A nanobody against a Bdellovibrio DUF1871 protein

The nanobody covered a patch of loops and adjoining helices on a DUF1871 domain-containing protein from Bdellovibrio. A proline- and valine-bearing loop lay at its centre, flanked by a largely polar helix on one side and a loop carrying glycine, leucine and histidine on the other. Every structure and outcome described here was computed, and nothing was measured.

Target sequence: MSDQTGYKEVLENLRRYLQHWDPVGVIPNLIKDGHAPSEYDSYAGPLYTLLASGASEEKVEEHLKQCLKYMGLHYVEKRDRAMAKSLHTYFKNSGF

Starting nanobody: EVQLVESGGGLVQAGGSLRLSCVASGITISSYAFAWYRQPPGNERDWVATISIKKTYYADSVKGRFTVSRDNAKNTLYLQMNSLEPEDTATYYCWDYYNDIWGQGTLVTVSS

Folding the sequences together gives this model.
């Protein structure tokens, strides 16, 4: 149905945002070698759930900090705050 | 100020091994992703490997022959290169992805 199709489309777009975010710095190189850019796919579902709950931009930022901690990486304010803002704006504008 | 200094390059015969070092200052390597790139003579820089805290990634051309590692106590990244081929001849650079800082490079020449 259209709701399920919209949900899949939003999940796919969130995967693309996460691939663009690429805090490890490997996505372009994996693509160049012909590999699927799936490194961050497991983060899309939890991110969708958070955004769908009505999370503020600040809550999205905190969530990204937790993702980075899981990856063993430092939070980088310029990159990661900008990504949180982009995700929040995207989801707000998606009609969900 | 972040600085990266590569060393350990040299002349080696095909089939041989070499270990490169990248000493970092002004940044703690244990919390960031770093990469090794190489530039063959007359060519563009090519990705070799990336190391984060949790995972390592390799270009297909070096997978199984090269190993990246880090020594947090020495703030140093390593590239262990085994089964070297003449096609591995290049200047090797380490790269701080987040700050966009490159080292000056170390030359590796693999003779047949």
């Amino acid at each position: 149905m259209s709701d399920q199709t919209g949900y899949k489309e939003v999940l796919e777009n969130l995967r693309r945002y996460l691939q663009h975010w690429d805090p490890v710095g490997v996505i372009p190189n994996l693509i160049k070698d012909g590999h699927a850019p799936s490194e961050y796919d497991s983060y899309a579902g939890p991110l969708y759930t958070l955004l769908a709950s009505g999370a503020s931009e600040e809550k999205v930022e905190e969530h990204l900090k937790q993702c980075l901690k899981y990856m063993g990486l430092h939070y980088v304010e310029k990159r990661d705050r900008a990504m949180a803002k982009s995700l929040h704006t995207y989801f707000k504008n998606s009609g969900f | 100020e972040v600085q990266l200094v590569e060393s350990g390059g040299g002349l080696v015969q095909a089939g041989g091994s070499l270990r490169l070092s990248c000493v970092a200052s002004g940044i703690t390597i244990s919390s960031y992703a770093f990469a090794w790139y190489r530039q063959p003579p007359g060519n563009e820089r090519d990705w070799v490997a990336t190391i984060s805290i949790k995972k390592t990634y390799y270009a297909d051309s070096v997978k199984g022959r090269f190993t990246v590692s880090r020594d947090n106590a020495k703030n140093t990244l390593y590239l262990q290169m085994n089964s070297l081929e003449p096609e591995d001849t290049a200047t090797y650079y380490c790269w701080d992805y987040y700050n966009d800082i490159w080292g000056q490079g170390t030359l590796v020449t693999v003779s047949s």

Both chains are numbered sequentially, without an antibody numbering scheme. In the starting model, the binder's CDR1 met target H74 and V24, its CDR2 reached from target G72 across V26 to E39, and its CDR3 lay against target D22 to G25, V76 and R79. Binder Y37, W47 and D60, in the framework, met the region of target N29 and D33. Each step made one or more replacements in the parent, the best design up to that point, and was compared with it.

The first step, Y32→F in CDR1, left the ranking essentially unchanged. Phenylalanine rested against target H74 just as tyrosine had, so the hydroxyl appeared to contribute little. The parent was retained.

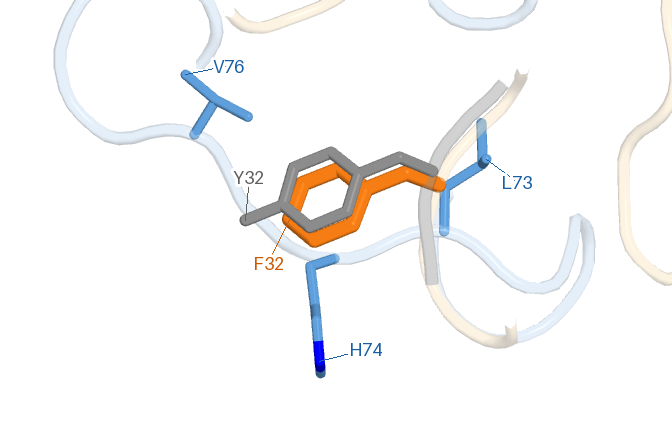
Y32→F is shown near target L73, H74 and V76, with the old side chain gray, the new one orange and target residues blue. The close-ups each come from a single predicted structure, whose polar contacts are dashed; the text counts only contacts that most of the models share.

Y57→H + Y97→G + Y98→W ranked far worse, and the complex could not be modelled reliably. In CDR2, Y57 had covered target V24 and V26 and hydrogen-bonded to E39. In CDR3, Y97 and Y98 had hydrogen-bonded to the backbone of target D22 and P23, and Y98 also to R79. With all these tyrosines changed together, the loss could not be assigned to any one.

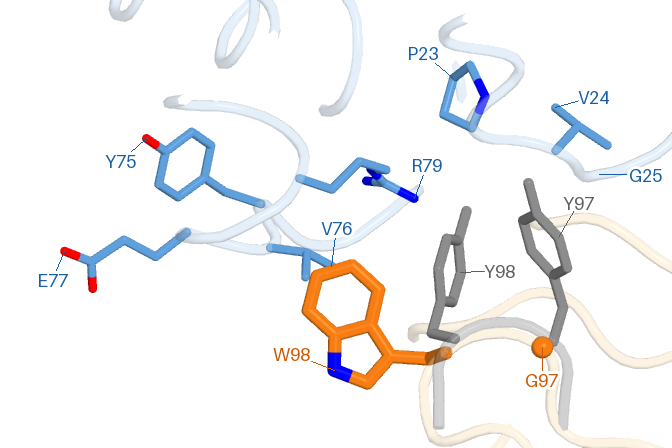
Y98→W and Y97→G are overlaid on the parent's pose near target P23, V24, G25, V76 and R79.

Y57→R alone was strongly disfavored by the calculation and gave no dependable binding orientation. Arginine might in principle pair with target E39, but its flexible, charged side chain was probably a poor substitute for a flat ring lying over target V24 and V26.

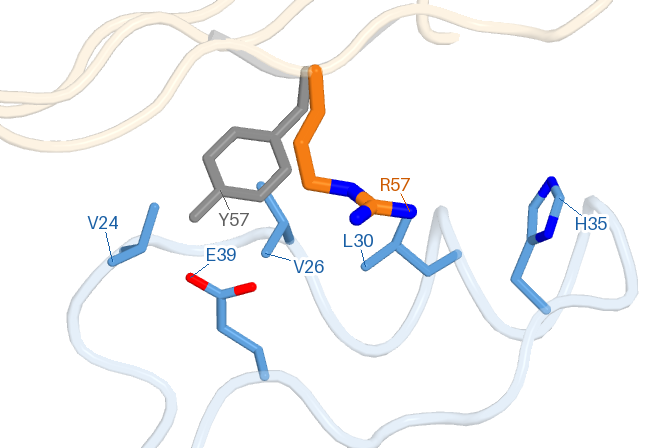
Y57→R is overlaid on the parent's pose beside target V24, V26 and E39.

With Y32→N + T50→I + K55→G, the modelled interaction got much weaker and its geometry became uncertain. The replacements removed the ring next to target H74, enlarged the CDR2 side chain touching target V26, and took away the lysine that formed a salt bridge with target E39. Any of these could have contributed.

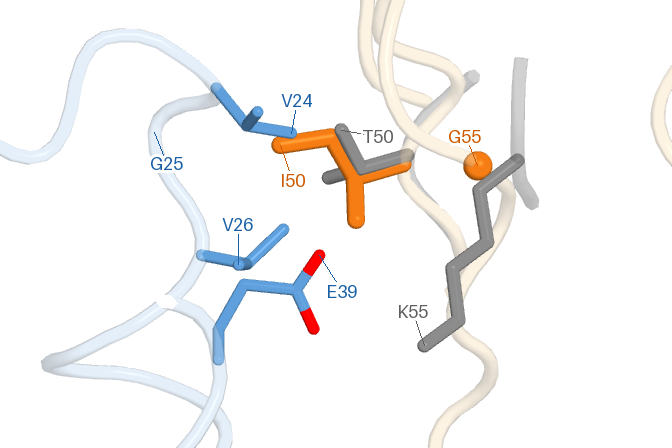
T50→I and K55→G are overlaid on the parent's pose near target V24, G25, V26 and E39.

K54→I in CDR2 was expected to reduce affinity sharply, and no convincing complex emerged. The lysine had lain along target M71 and G72 and hydrogen-bonded to the backbone of Y70. Carbonyls at the end of a helix are good partners for a long, positive side chain, and a short, branched hydrocarbon presumably could not fill that role.

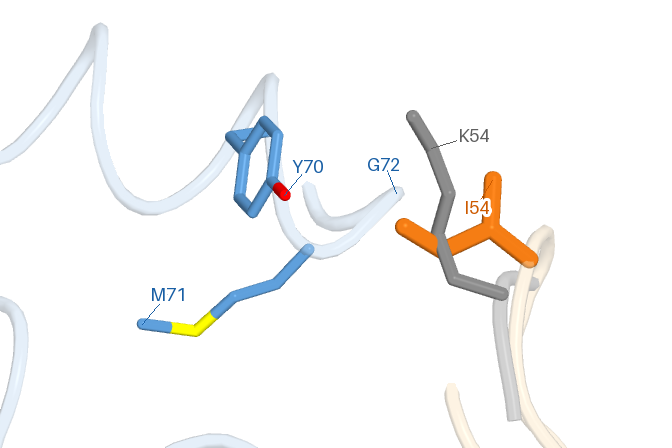
K54→I is shown beside target Y70, M71 and G72.

T50→Q also ranked far below the parent, without a trustworthy model. Threonine had sat directly against target V26. Glutamine is longer and ends in a polar amide, which may have been hard to accommodate against that nonpolar surface.

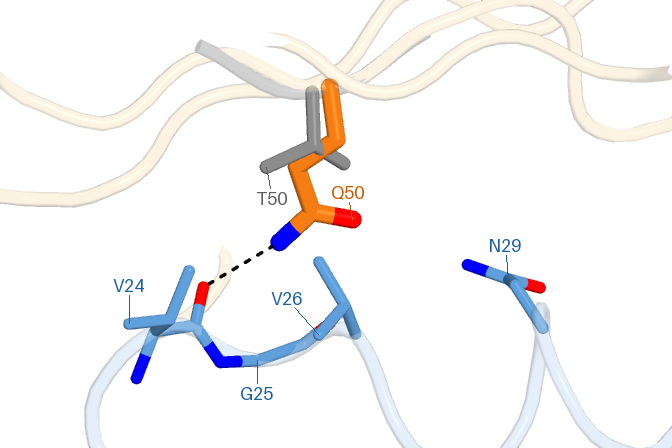
T50→Q is shown with target V24, G25, V26 and N29.

S52→D in CDR2 was predicted to destabilize the complex severely, leaving the binder's placement unresolved. Serine had only grazed target V24 and L73. A carboxylate between those hydrophobic side chains would likely lose its water without finding a compensating partner.

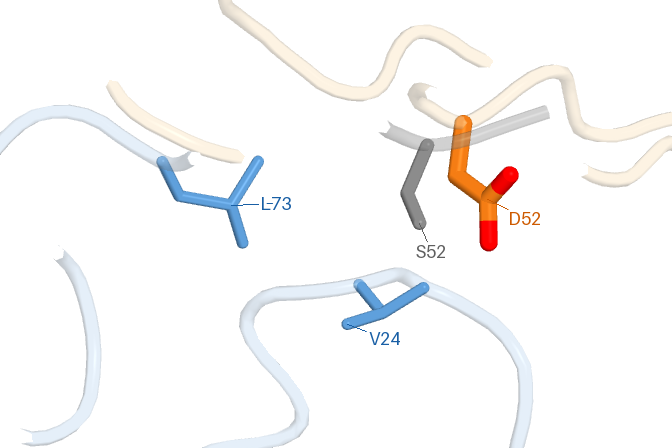
S52→D is shown near target V24 and L73.

The calculation heavily disfavored A33→V + S52→L + Y97→T and did not settle on a pose. All these positions bordered target V24: A33 and Y97 had pressed against it, and S52 had brushed it. Crowding from the larger residues at 33 and 52 was plausible, as was a cost from losing the ring at 97, but the step did not separate them.

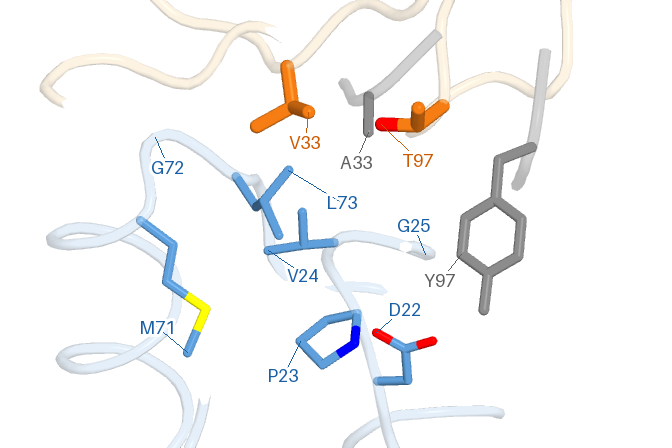
Y97→T and A33→V are shown with target D22 to G25 and M71 to L73.

Y98→W by itself ranked worse, though less drastically than the earlier combination containing it, and its pose was also uncertain. Tyrosine had fitted against target P23, V76 and R79, hydrogen-bonding to R79 and the P23 backbone. The bulkier indole, lacking a hydroxyl, probably could not reproduce that arrangement.

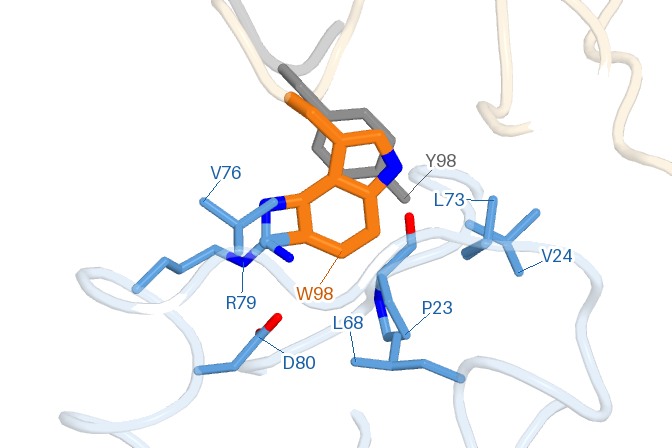
Y98→W is shown among target P23, V24, L73, V76 and R79.

S31→D + Y32→F + I53→A was expected to enhance affinity and became the parent. The contacts did not explain the gain. D31 kept the main-chain hydrogen bond to target H74 but lost serine's other contacts with it, while F32 still touched H74 and A53 still touched target G72. Binder K54 also lost its hydrogen bond to target Y70, so that bond alone was unlikely to explain the earlier preference for lysine. Y32→F had been neutral alone, which pointed toward the other replacements or the combination.

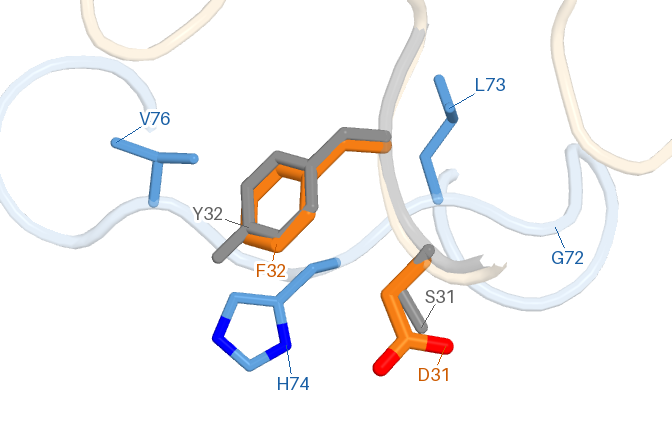
S31→D and Y32→F are shown beside target G72, L73, H74 and V76.

I29→F in CDR1 made no appreciable difference to the ranking and was not carried forward. Neither side chain made lasting contact with the target.

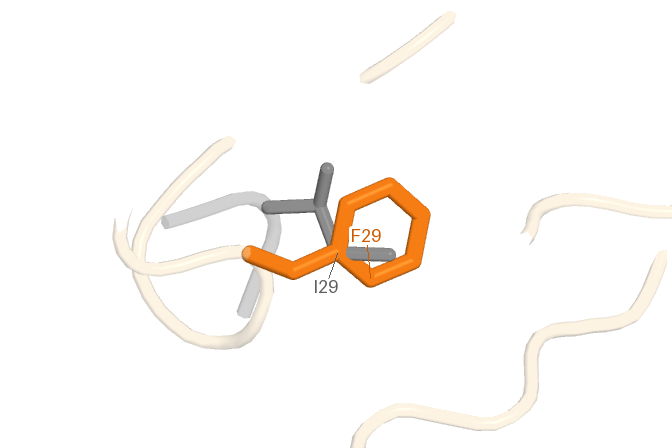
I29→F is shown with no target residue close enough to be drawn.

For T50→N + S52→V + Y57→I, the modelled interaction was much weaker and no reliable orientation was found. In the parent, T50 touched target V26, S52 just reached target M71 and L73, and Y57 spanned target V24, V26 and E39. Isoleucine offered neither the ring nor the hydroxyl at 57, but the accompanying CDR2 replacements could equally have mattered.

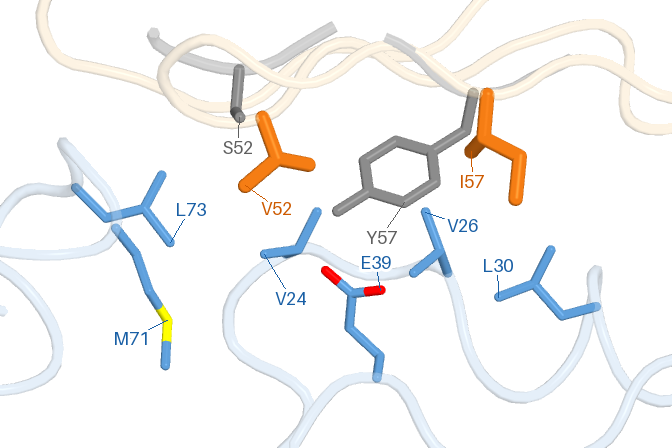
Y57→I and S52→V are overlaid on the parent's pose near target V24, V26, E39, M71 and L73.

Y97→R ranked about level with the parent, which stayed in place. Arginine preserved the hydrogen bond to the backbone of target D22 and the contact with G25, while giving up packing on P23 and V24 and bringing its charge near target R79. The position therefore seemed not to require an aromatic ring, perhaps because another long side chain could make the same bond.

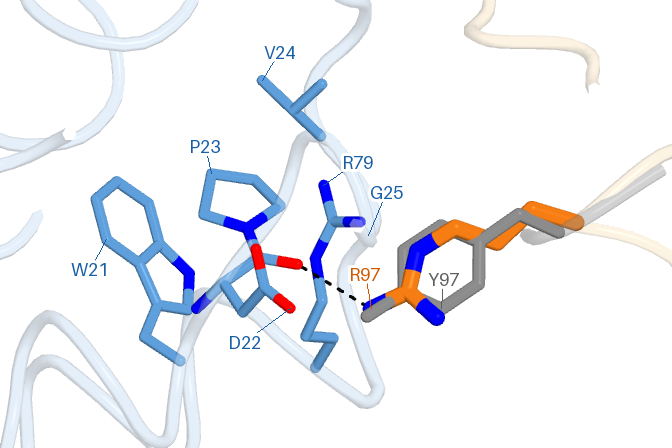
Y97→R is shown with target W21 to G25 and R79.

F32→Y + Y57→H + Y98→V was predicted to destabilize the complex greatly, and no credible pose remained. The exchange at 32 had been neutral in the opposite direction, so suspicion fell on the others. Histidine shortened the ring reaching across target V24 and V26 to E39, and valine removed the one that had met target P23, L73, V76 and R79.

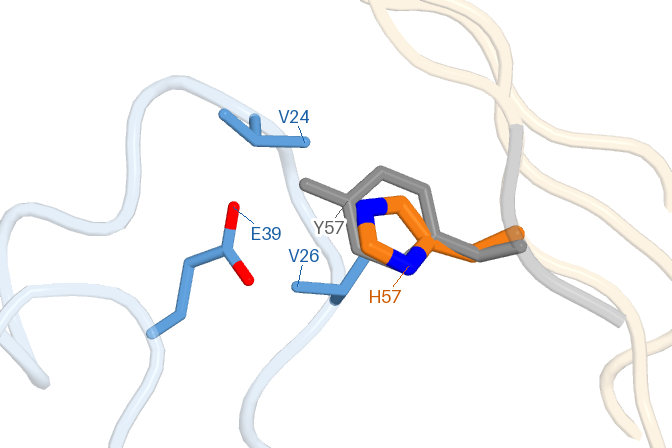
Y57→H is shown beside target V24, V26 and E39.

The calculation was indifferent to A59→S in CDR2. Alanine and serine both made only glancing contact with target D33, and the added hydroxyl gained no bond to the target. Alanine was kept.

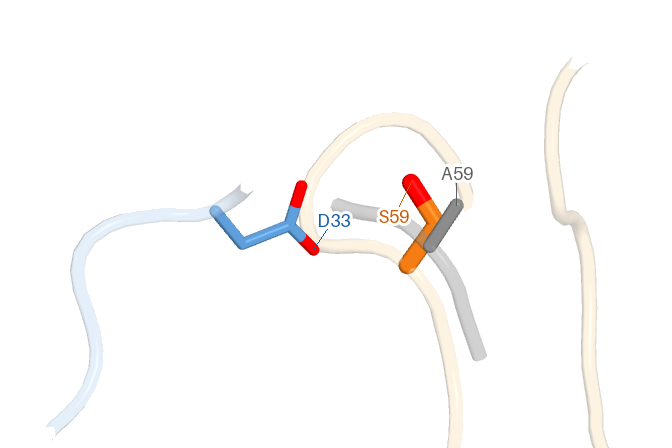
A59→S is shown near target D33.

F34→M in CDR1 was favored by the calculation and passed into the parent. Neither residue had a persistent contact with the target, but binder D31 now packed against target H74. This position usually points into a nanobody's core, so the more flexible methionine may have acted indirectly, letting CDR1 settle closer.

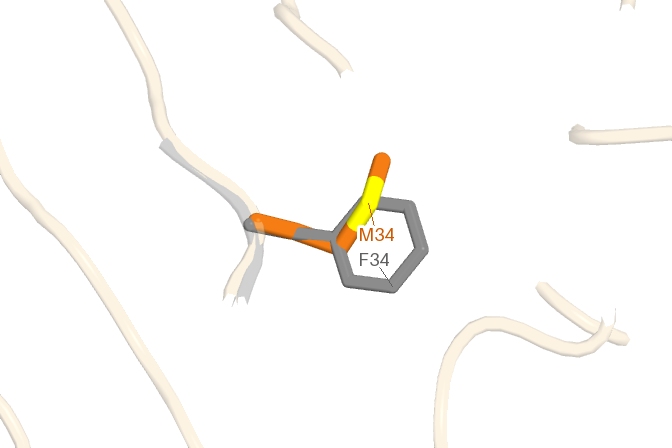
F34→M is shown without target residues, none being close enough to draw.

With S52→T, the modelled interaction got stronger, and the replacement was kept. Serine had only skimmed target M71 and L73, whereas threonine packed against V24 and L73 and hydrogen-bonded to the backbone of M71. Binder A53 also gained a main-chain hydrogen bond with target G72. The added methyl probably filled a small nonpolar gap and helped orient the hydroxyl, in a site where aspartate had been strongly disfavored.

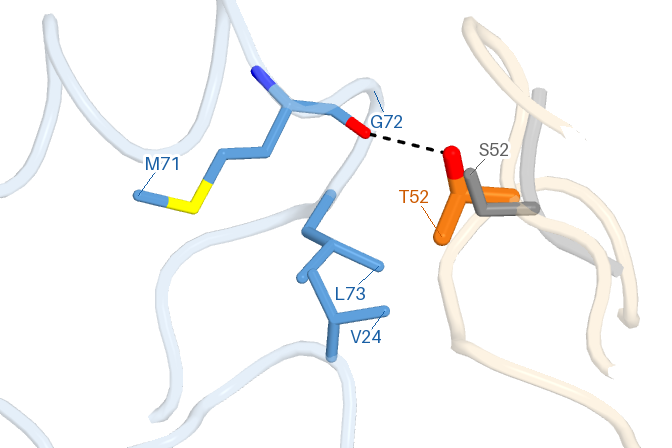
S52→T is shown among target V24, M71, G72 and L73.

Y57→G ranked far worse and yielded no well-defined complex. Removing the side chain took away both the cover over target V24 and V26 and the hydrogen bond to E39, which supported the view that this tyrosine anchored CDR2.

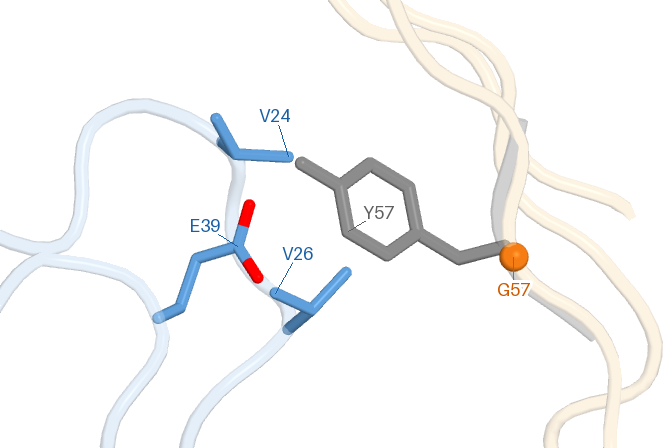
Y57→G is overlaid on the parent's pose near target V24, V26 and E39.

The best design carried S31→D + Y32→F + F34→M + S52→T + I53→A. It ranked far better than the start, and its interface was predicted with confidence. In that model D31 had a further hydrogen bond to target H74 besides the main-chain one, while the steady contacts of Y98 had narrowed to target V76.

Final nanobody: EVQLVESGGGLVQAGGSLRLSCVASGITISDFAMAWYRQPPGNERDWVATITAKKTYYADSVKGRFTVSRDNAKNTLYLQMNSLEPEDTATYYCWDYYNDIWGQGTLVTVSS

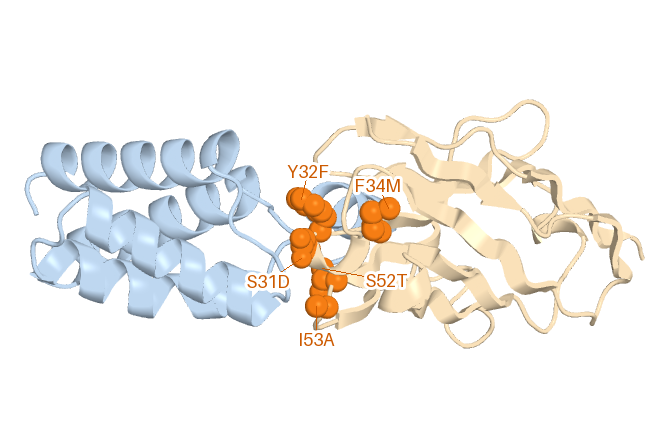
The whole final complex is shown with the target pale blue, the binder pale orange and side chains that differ from the start as orange spheres.

Taken together, the predictions favored a closely fitted CDR2 over target V24 and V26, with hydrogen bonds to the neighbouring backbone from M71 to H74. Binder position 57 called for tyrosine, which could cover the valines and still reach target E39, and every variant that replaced it ranked far worse. Position 52 did best with threonine, small and uncharged, with both a methyl and a hydroxyl. Threonine at 50 and lysine at 54 were preferred to the alternatives tried, as was tyrosine at 98. The K55 salt bridge, the small A33 and the framework contacts with target N29 and D33 persisted, although none was tested alone.

The calculation allowed more freedom at binder positions 29, 32, 59 and 97, where some replacements were neutral. It favored methionine at 34, away from the interface, and D31 and A53 as part of a combination. The things to avoid, by these predictions, were a negative charge at 52, a long polar side chain at 50, a branched hydrocarbon at 54, a bulkier ring at 98, and loss of the tyrosine at 57.